Engineer: How does a small helical protein grip a surface where exposed tryptophans and other oily side chains lie among arginines and lysines? It has to cover the nonpolar groups while accommodating the charges. Here that surface belongs to the TNase-like domain of the probable endonuclease LCL3 from Clavispora lusitaniae.

The target sequence is: RKLYGKVTRVGDGDNFRFFHTPGGVLLGWGWLRKIPDTRSGLKDQTLMVRLCGVDAPERSHFGKPAQPFSEEALQWLQSYVGGRSVTITPYSIDQYKRVVARAQVWRWTGKRDVSAEMLRNGLGVVYEANSGAEFGENEGWYRRLEEKAKRRRRGMWSL

The starting minibinder, 92 residues long, is: DEILEAIEEIVRSSKMNSKEEAYRILEQVMDVLLQFDVSRDEGFVYMVKAFELIIKLTKNKKIKKFLKKLYKKFIEDFAEAKLEDEEDEIED

Predicted complex (target, then binder):
Amino acid sequence: RKLYGKVTRVGDGDNFRFFHTPGGVLLGWGWLRKIPDTRSGLKDQTLMVRLCGVDAPERSHFGKPAQPFSEEALQWLQSYVGGRSVTITPYSIDQYKRVVARAQVWRWTGKRDVSAEMLRNGLGVVYEANSGAEFGENEGWYRRLEEKAKRRRRGMWSL
Amino acid sequence: DEILEAIEEIVRSSKMNSKEEAYRILEQVMDVLLQFDVSRDEGFVYMVKAFELIIKLTKNKKIKKFLKKLYKKFIEDFAEAKLEDEEDEIED
Repeated sequence: RKLYGKVTRVGDGDNFRFFHTPGGVLLGWGWLRKIPDTRSGLKDQTLMVRLCGVDAPERSHFGKPAQPFSEEALQWLQSYVGGRSVTITPYSIDQYKRVVARAQVWRWTGKRDVSAEMLRNGLGVVYEANSGAEFGENEGWYRRLEEKAKRRRRGMWSL
Repeated sequence: DEILEAIEEIVRSSKMNSKEEAYRILEQVMDVLLQFDVSRDEGFVYMVKAFELIIKLTKNKKIKKFLKKLYKKFIEDFAEAKLEDEEDEIED
């Protein structure tokens, strides 16, 4: 089941906050129904979405240095989906209460799977954490995209 | 055609006074395509119709020229992306 909504914050290269806007602009979101634009107004009204099937380079935290391309992955995701409407296909809820989901956005060249595009650009690796990693029917596709990014030395594979 | 009516309403209620406004309107059209979960090929047809209507209704000659260039780029970019995706599918 797909949910339609808006990306309100991108905090890392593989997750974002999502405000559910059923019906989108056609049902008044953004002109009749206000989408909150403050952190306090958005509190408890957004879902934490974790992109399925991909693991982005980790940014610095708890005294650990950032992995290569961590800022590039964050900036890419912010540019790609930040402030945009997306659909999510939820698969599961992880131990951090994030919705593990496939995210899709309509970009210039058509509807795009966000996880797939991160892999295609070498900004993440296929994530296969236990049986809890959800790919839907896309695992083979995601792995082929990762392999192509490696062959083409895209992103982090250029190092 | 509910999708086309939504696109026409977006375009007709908009102002084409800058490049930024043109991108915003196209973004709104893309959001409609996403909301209705159209296929990639159906989405291309709707984007073509949106471009043609936007160009027709744009009176500012500078912006109209920009839109025609952007439309040509859209056609080229879409074709390239579709070929790349097909290559990925047959690589098995």

Analyst: The structures and binding effects are all predictions, not measurements, and may be mistaken. In the starting model, the binder's helix 2 lies against the target's strands, with L34 touching target Y4, V86 and W106, among others. Helix 4 meets the target loop carrying W108 and T109, and the binder's acidic tail pairs with basic target residues.

Engineer: What does F74K do, in helix 4?

Analyst: It comes out slightly behind the start in the prediction. The lysine still touches target W108, but a flexible, charged chain probably suits the indole less well than a phenyl ring does. Binder L70 loses W108, although other binder residues gain it. The start remains the running best.

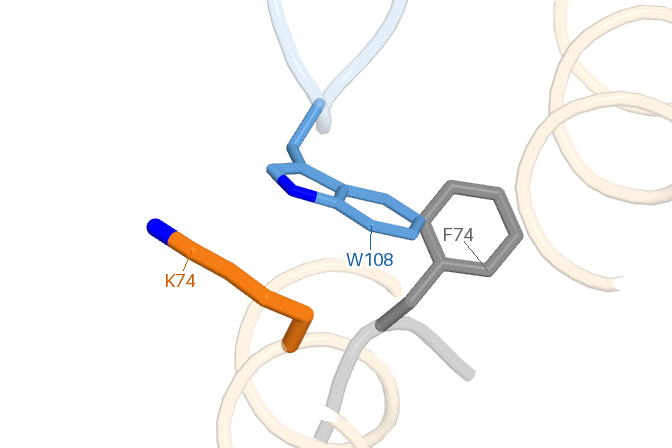
F74K beside target W108, with the old side chain in gray, the new one in orange and the target in blue. In every panel, a dashed line is a polar contact in that particular model; the description keeps to bonds found in a majority of the models.

Engineer: And its neighbor, K73Q?

Analyst: The predicted ranking is essentially unchanged. Lysine and glutamine both only graze target W108, so this position seems to contribute little. The edit is not kept.

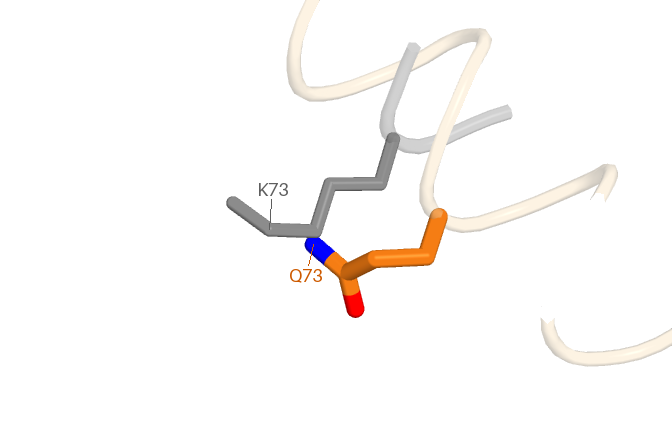
K73Q, with no target residue near enough to be drawn.

Engineer: What about E27Q, in helix 2?

Analyst: That is predicted to weaken binding, and is dropped. The glutamate rests against target R84, and the glutamine hydrogen-bonds to it. Removing a negative charge beside an arginine may cost more than that bond returns. Binder D31 also loses its hydrogen bond to target S85.

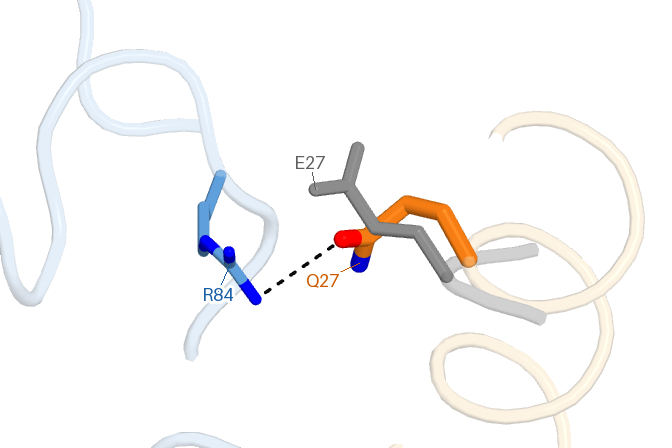
E27Q next to target R84.

Engineer: How does E27Q+D77E fare?

Analyst: It ranks about level with the start, which stays. Binder Q27 lies against target R84, while E77 in helix 4 keeps the aspartate's hydrogen bond and contact with target W108. Since E27Q alone is a predicted loss, the longer acid may compensate, though its contacts do not show how.

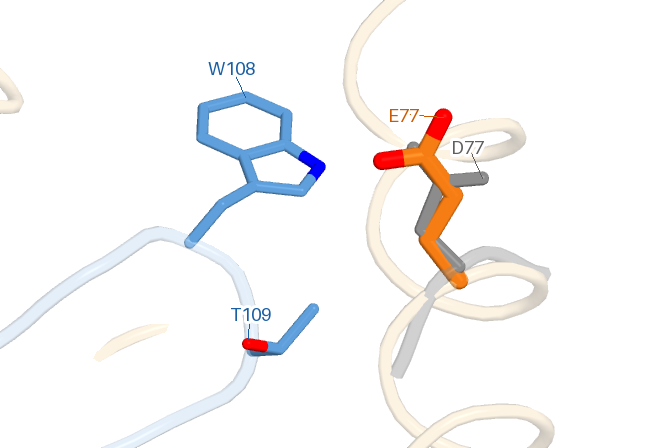
D77E with target W108 and T109.

Engineer: What happens with Q35V, in helix 2?

Analyst: There is no clear predicted change, so it is not kept. Glutamine touches target Y4, G23 and L26 and hydrogen-bonds to the G23 backbone, whereas the short valine reaches only L26. A nonpolar match with that leucine may offset the lost reach.

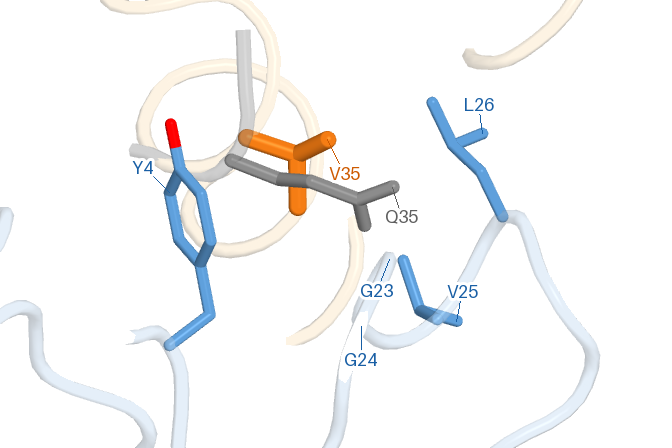
Q35V with target Y4, G23, G24, V25 and L26.

Engineer: And F74K+L83A, both in helix 4?

Analyst: This mutant roughly ties with the start in the prediction, and the start stays. Binder K74 again touches target W108, and position 83 has no stable target contact with either side chain. The contacts do not explain why the slight loss from F74K alone disappears.

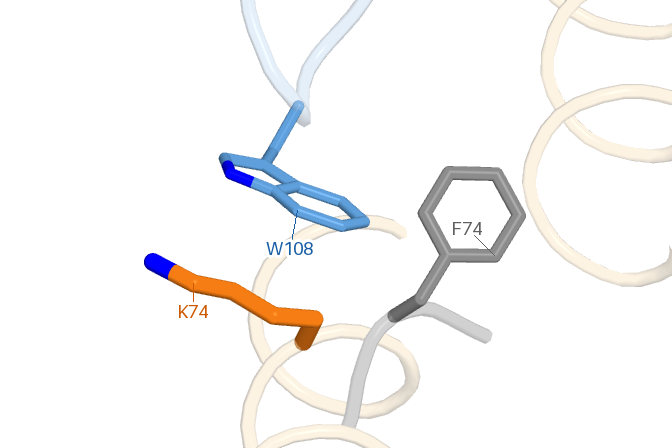
F74K, from the paired edit, beside target W108.

Engineer: What does E9F+Q35M do?

Analyst: It gives a predicted gain and becomes the running best. In helix 1, E9 has no lasting target contact, but F9 lies against target V25 and W31, and binder A6 now meets target L26. Methionine at 35 gives up the backbone hydrogen bond yet still spans target Y4, G23 and L26. Wider coverage of this oily patch is a plausible reason, but neither edit can be credited alone.

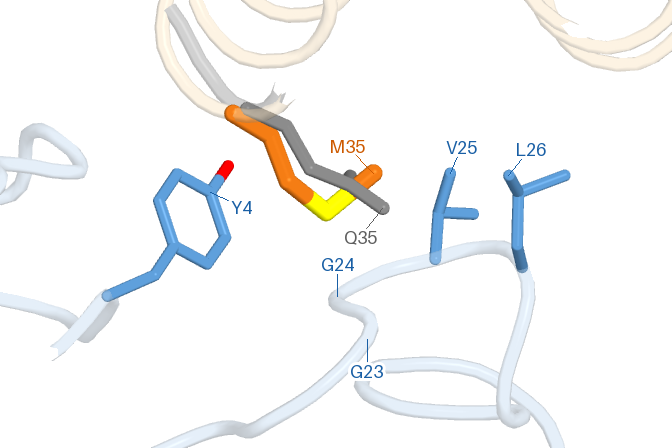
Q35M with target Y4, G23, G24, V25 and L26.

Engineer: On that background, what about V38L, in the loop after helix 2?

Analyst: It ranks higher in the prediction and is carried forward. Both side chains touch target W106, and the longer leucine may fit the ring better. Contacts also shift around target W108, which gains binder Y23 and M47 but loses L70 and D77, so the cause may not be purely local.

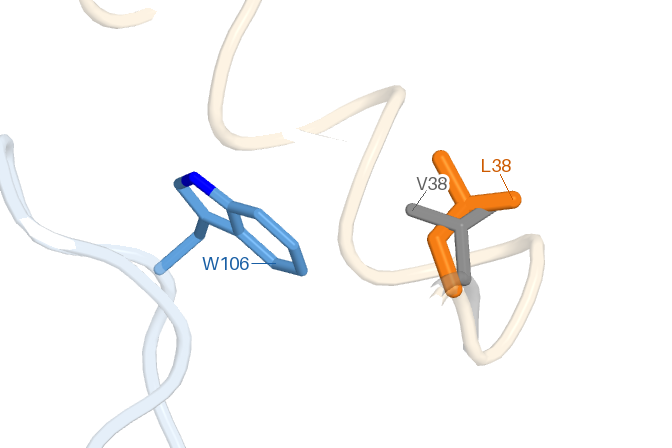
V38L beside target W106.

Engineer: How does D77E do by itself?

Analyst: Predicted binding is about the same, and the running best stands. Here the aspartate only brushes target T109, and the glutamate only brushes target W108 and T109. The added length appears to bring no firm contact.

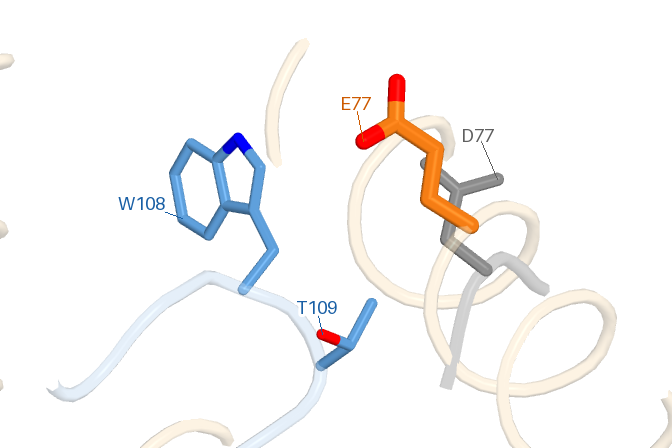
D77E near target W108 and T109.

Engineer: And F74E?

Analyst: That is a predicted loss, so phenylalanine stays. Glutamate still touches target W108, while binder Y23 loses it. A carboxylate is costly to strip of water and probably makes a poor substitute for a ring against the indole.

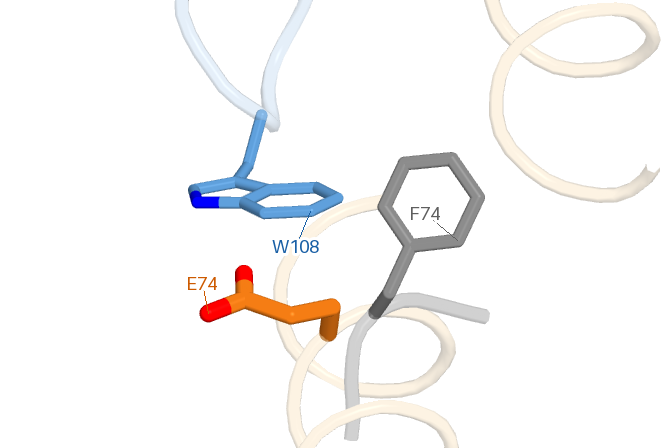
F74E beside target W108.

Engineer: What comes of A6I+D77E?

Analyst: The pair is neutral in the prediction and is not kept. Isoleucine in helix 1 touches target L26 as alanine does, and binder E77 settles against target W108. Binder M35 loses target L26, however, so the mutant may simply trade one contact for another.

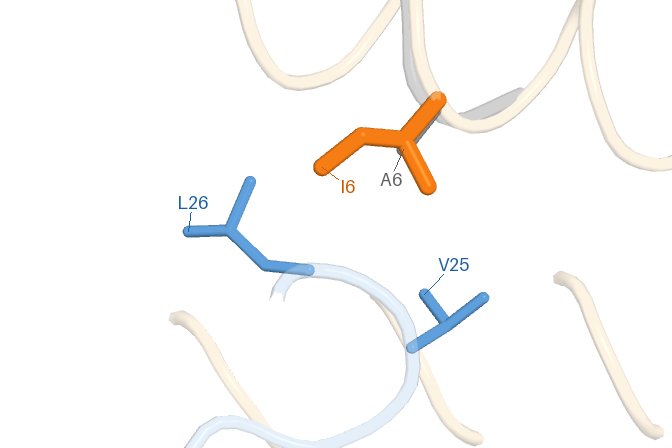
A6I with target V25 and L26.

Engineer: What about F74Y?

Analyst: It comes out slightly ahead in the prediction and becomes the running best. Tyrosine keeps a ring against target W108 and also reaches T109. Binder L70 returns to W108 and D77 regains its hydrogen bond there, while binder Y23 and L26 lose contact. The small gain may reflect extra reach with the aromatic surface preserved.

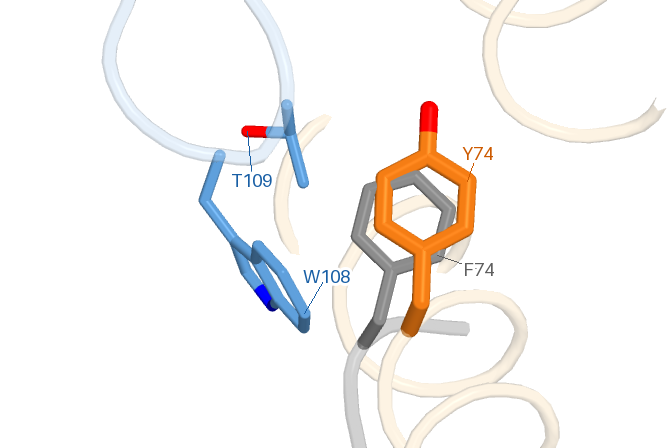
F74Y with target W108 and T109.

Engineer: How does E27D compare?

Analyst: It ranks about the same and is not adopted. The aspartate stays against target R84 and forms a salt bridge with it. Taken with E27Q alone, this suggests that charge matters more than length here.

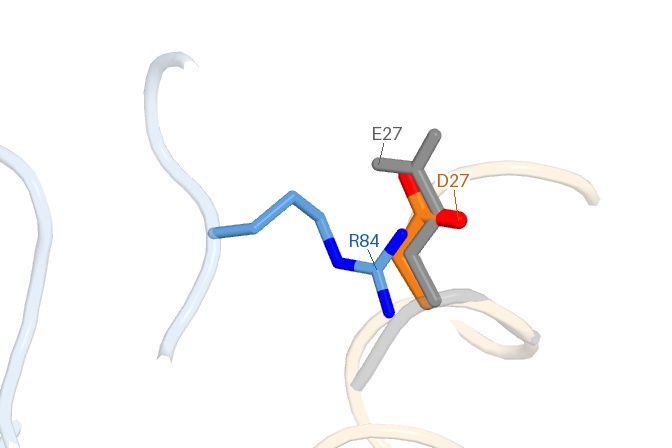
E27D next to target R84.

Engineer: And Y74K?

Analyst: This is predicted to weaken binding, so tyrosine stays. Lysine keeps target W108 but loses T109. Farther away, binder A6 loses target L26, and binder F9 loses target V25 and W31. Removing the ring may alter how the whole binder sits.

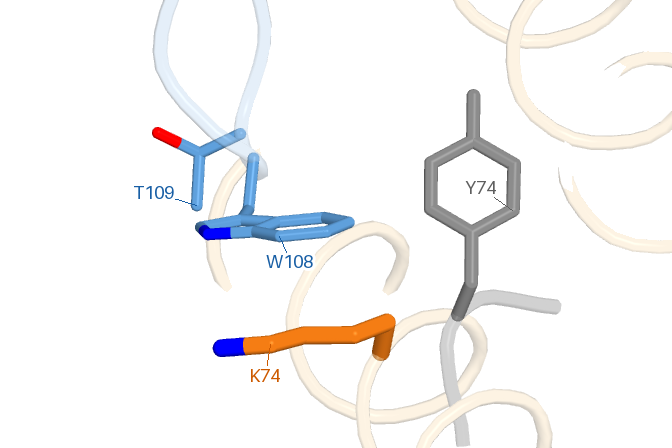
Y74K with target W108 and T109.

Engineer: What does L38P do?

Analyst: The prediction hardly moves, and leucine stays. Proline still touches target W106, and a loop can often accommodate its constrained backbone. Since the compact proline roughly matches leucine, length alone is unlikely to explain leucine's edge over valine. Shape may matter too.

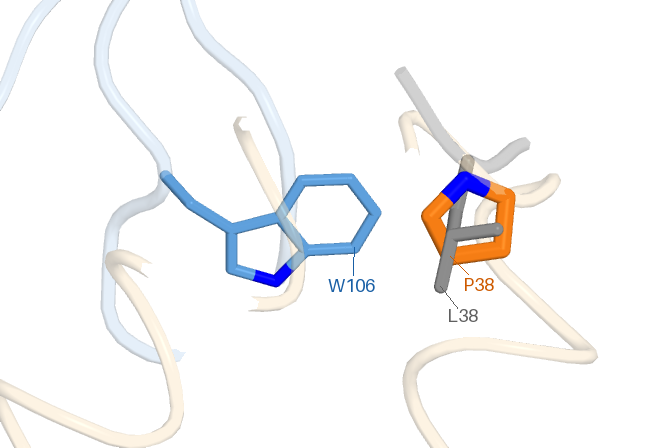
L38P beside target W106.

Engineer: And I90V, in the binder's tail?

Analyst: It brings neither a predicted gain nor a loss, and is not kept. Isoleucine has no consistent partner, while valine touches target W141. Binder L34 meanwhile loses target W106. These changes may cancel, or tail contacts may count for little.

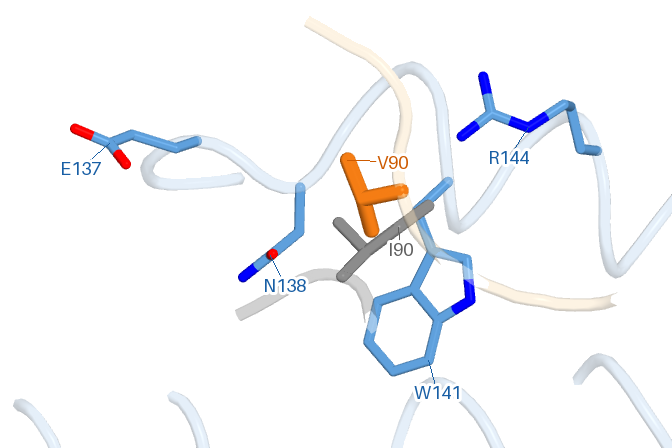
I90V with target E137, N138, W141 and R144.

Engineer: Which design is best overall?

Analyst: The one carrying E9F+Q35M+V38L+F74Y. It ranks far higher than the start in the prediction, and its interface is modelled with confidence.

Its sequence is: DEILEAIEFIVRSSKMNSKEEAYRILEQVMDVLLMFDLSRDEGFVYMVKAFELIIKLTKNKKIKKFLKKLYKKYIEDFAEAKLEDEEDEIED

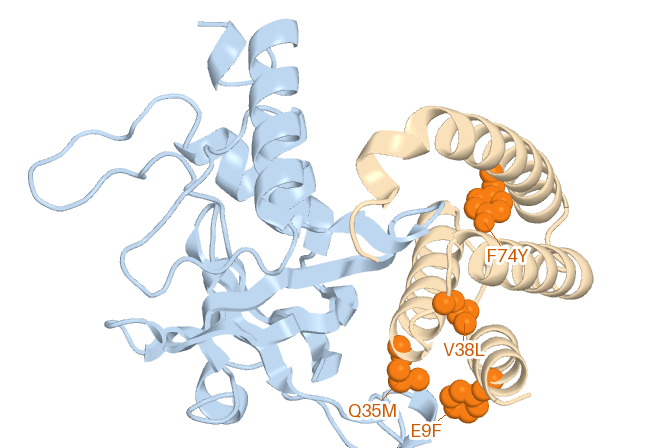
The final complex, with the target in pale blue, the binder in pale orange and the side chains that differ from the start as orange spheres.

Engineer: What does this target want from a binder?

Analyst: The predictions favor nonpolar cover for its exposed hydrophobic groups. Binder L34 sits centrally on the target's strands, joining M30, L33 and L38 around target W106. At binder position 38, leucine is preferred to valine, and proline is tolerated. Binder F9 and M35, favored as a pair, work with A6 and F36 to cover the patch formed by target Y4, V25, L26 and W31. Against target W108, the preference is for an aromatic residue at binder position 74, with tyrosine slightly ahead of phenylalanine.

Around these patches, the models place acids opposite bases: binder E27 and D31 at target R84, and binder D37 at target K2 and K111. Either acid serves at binder positions 27 and 77. The predictions argue against neutralizing position 27 or putting a charge at 74 as single edits, and they show no benefit from the changes at binder positions 73 and 90.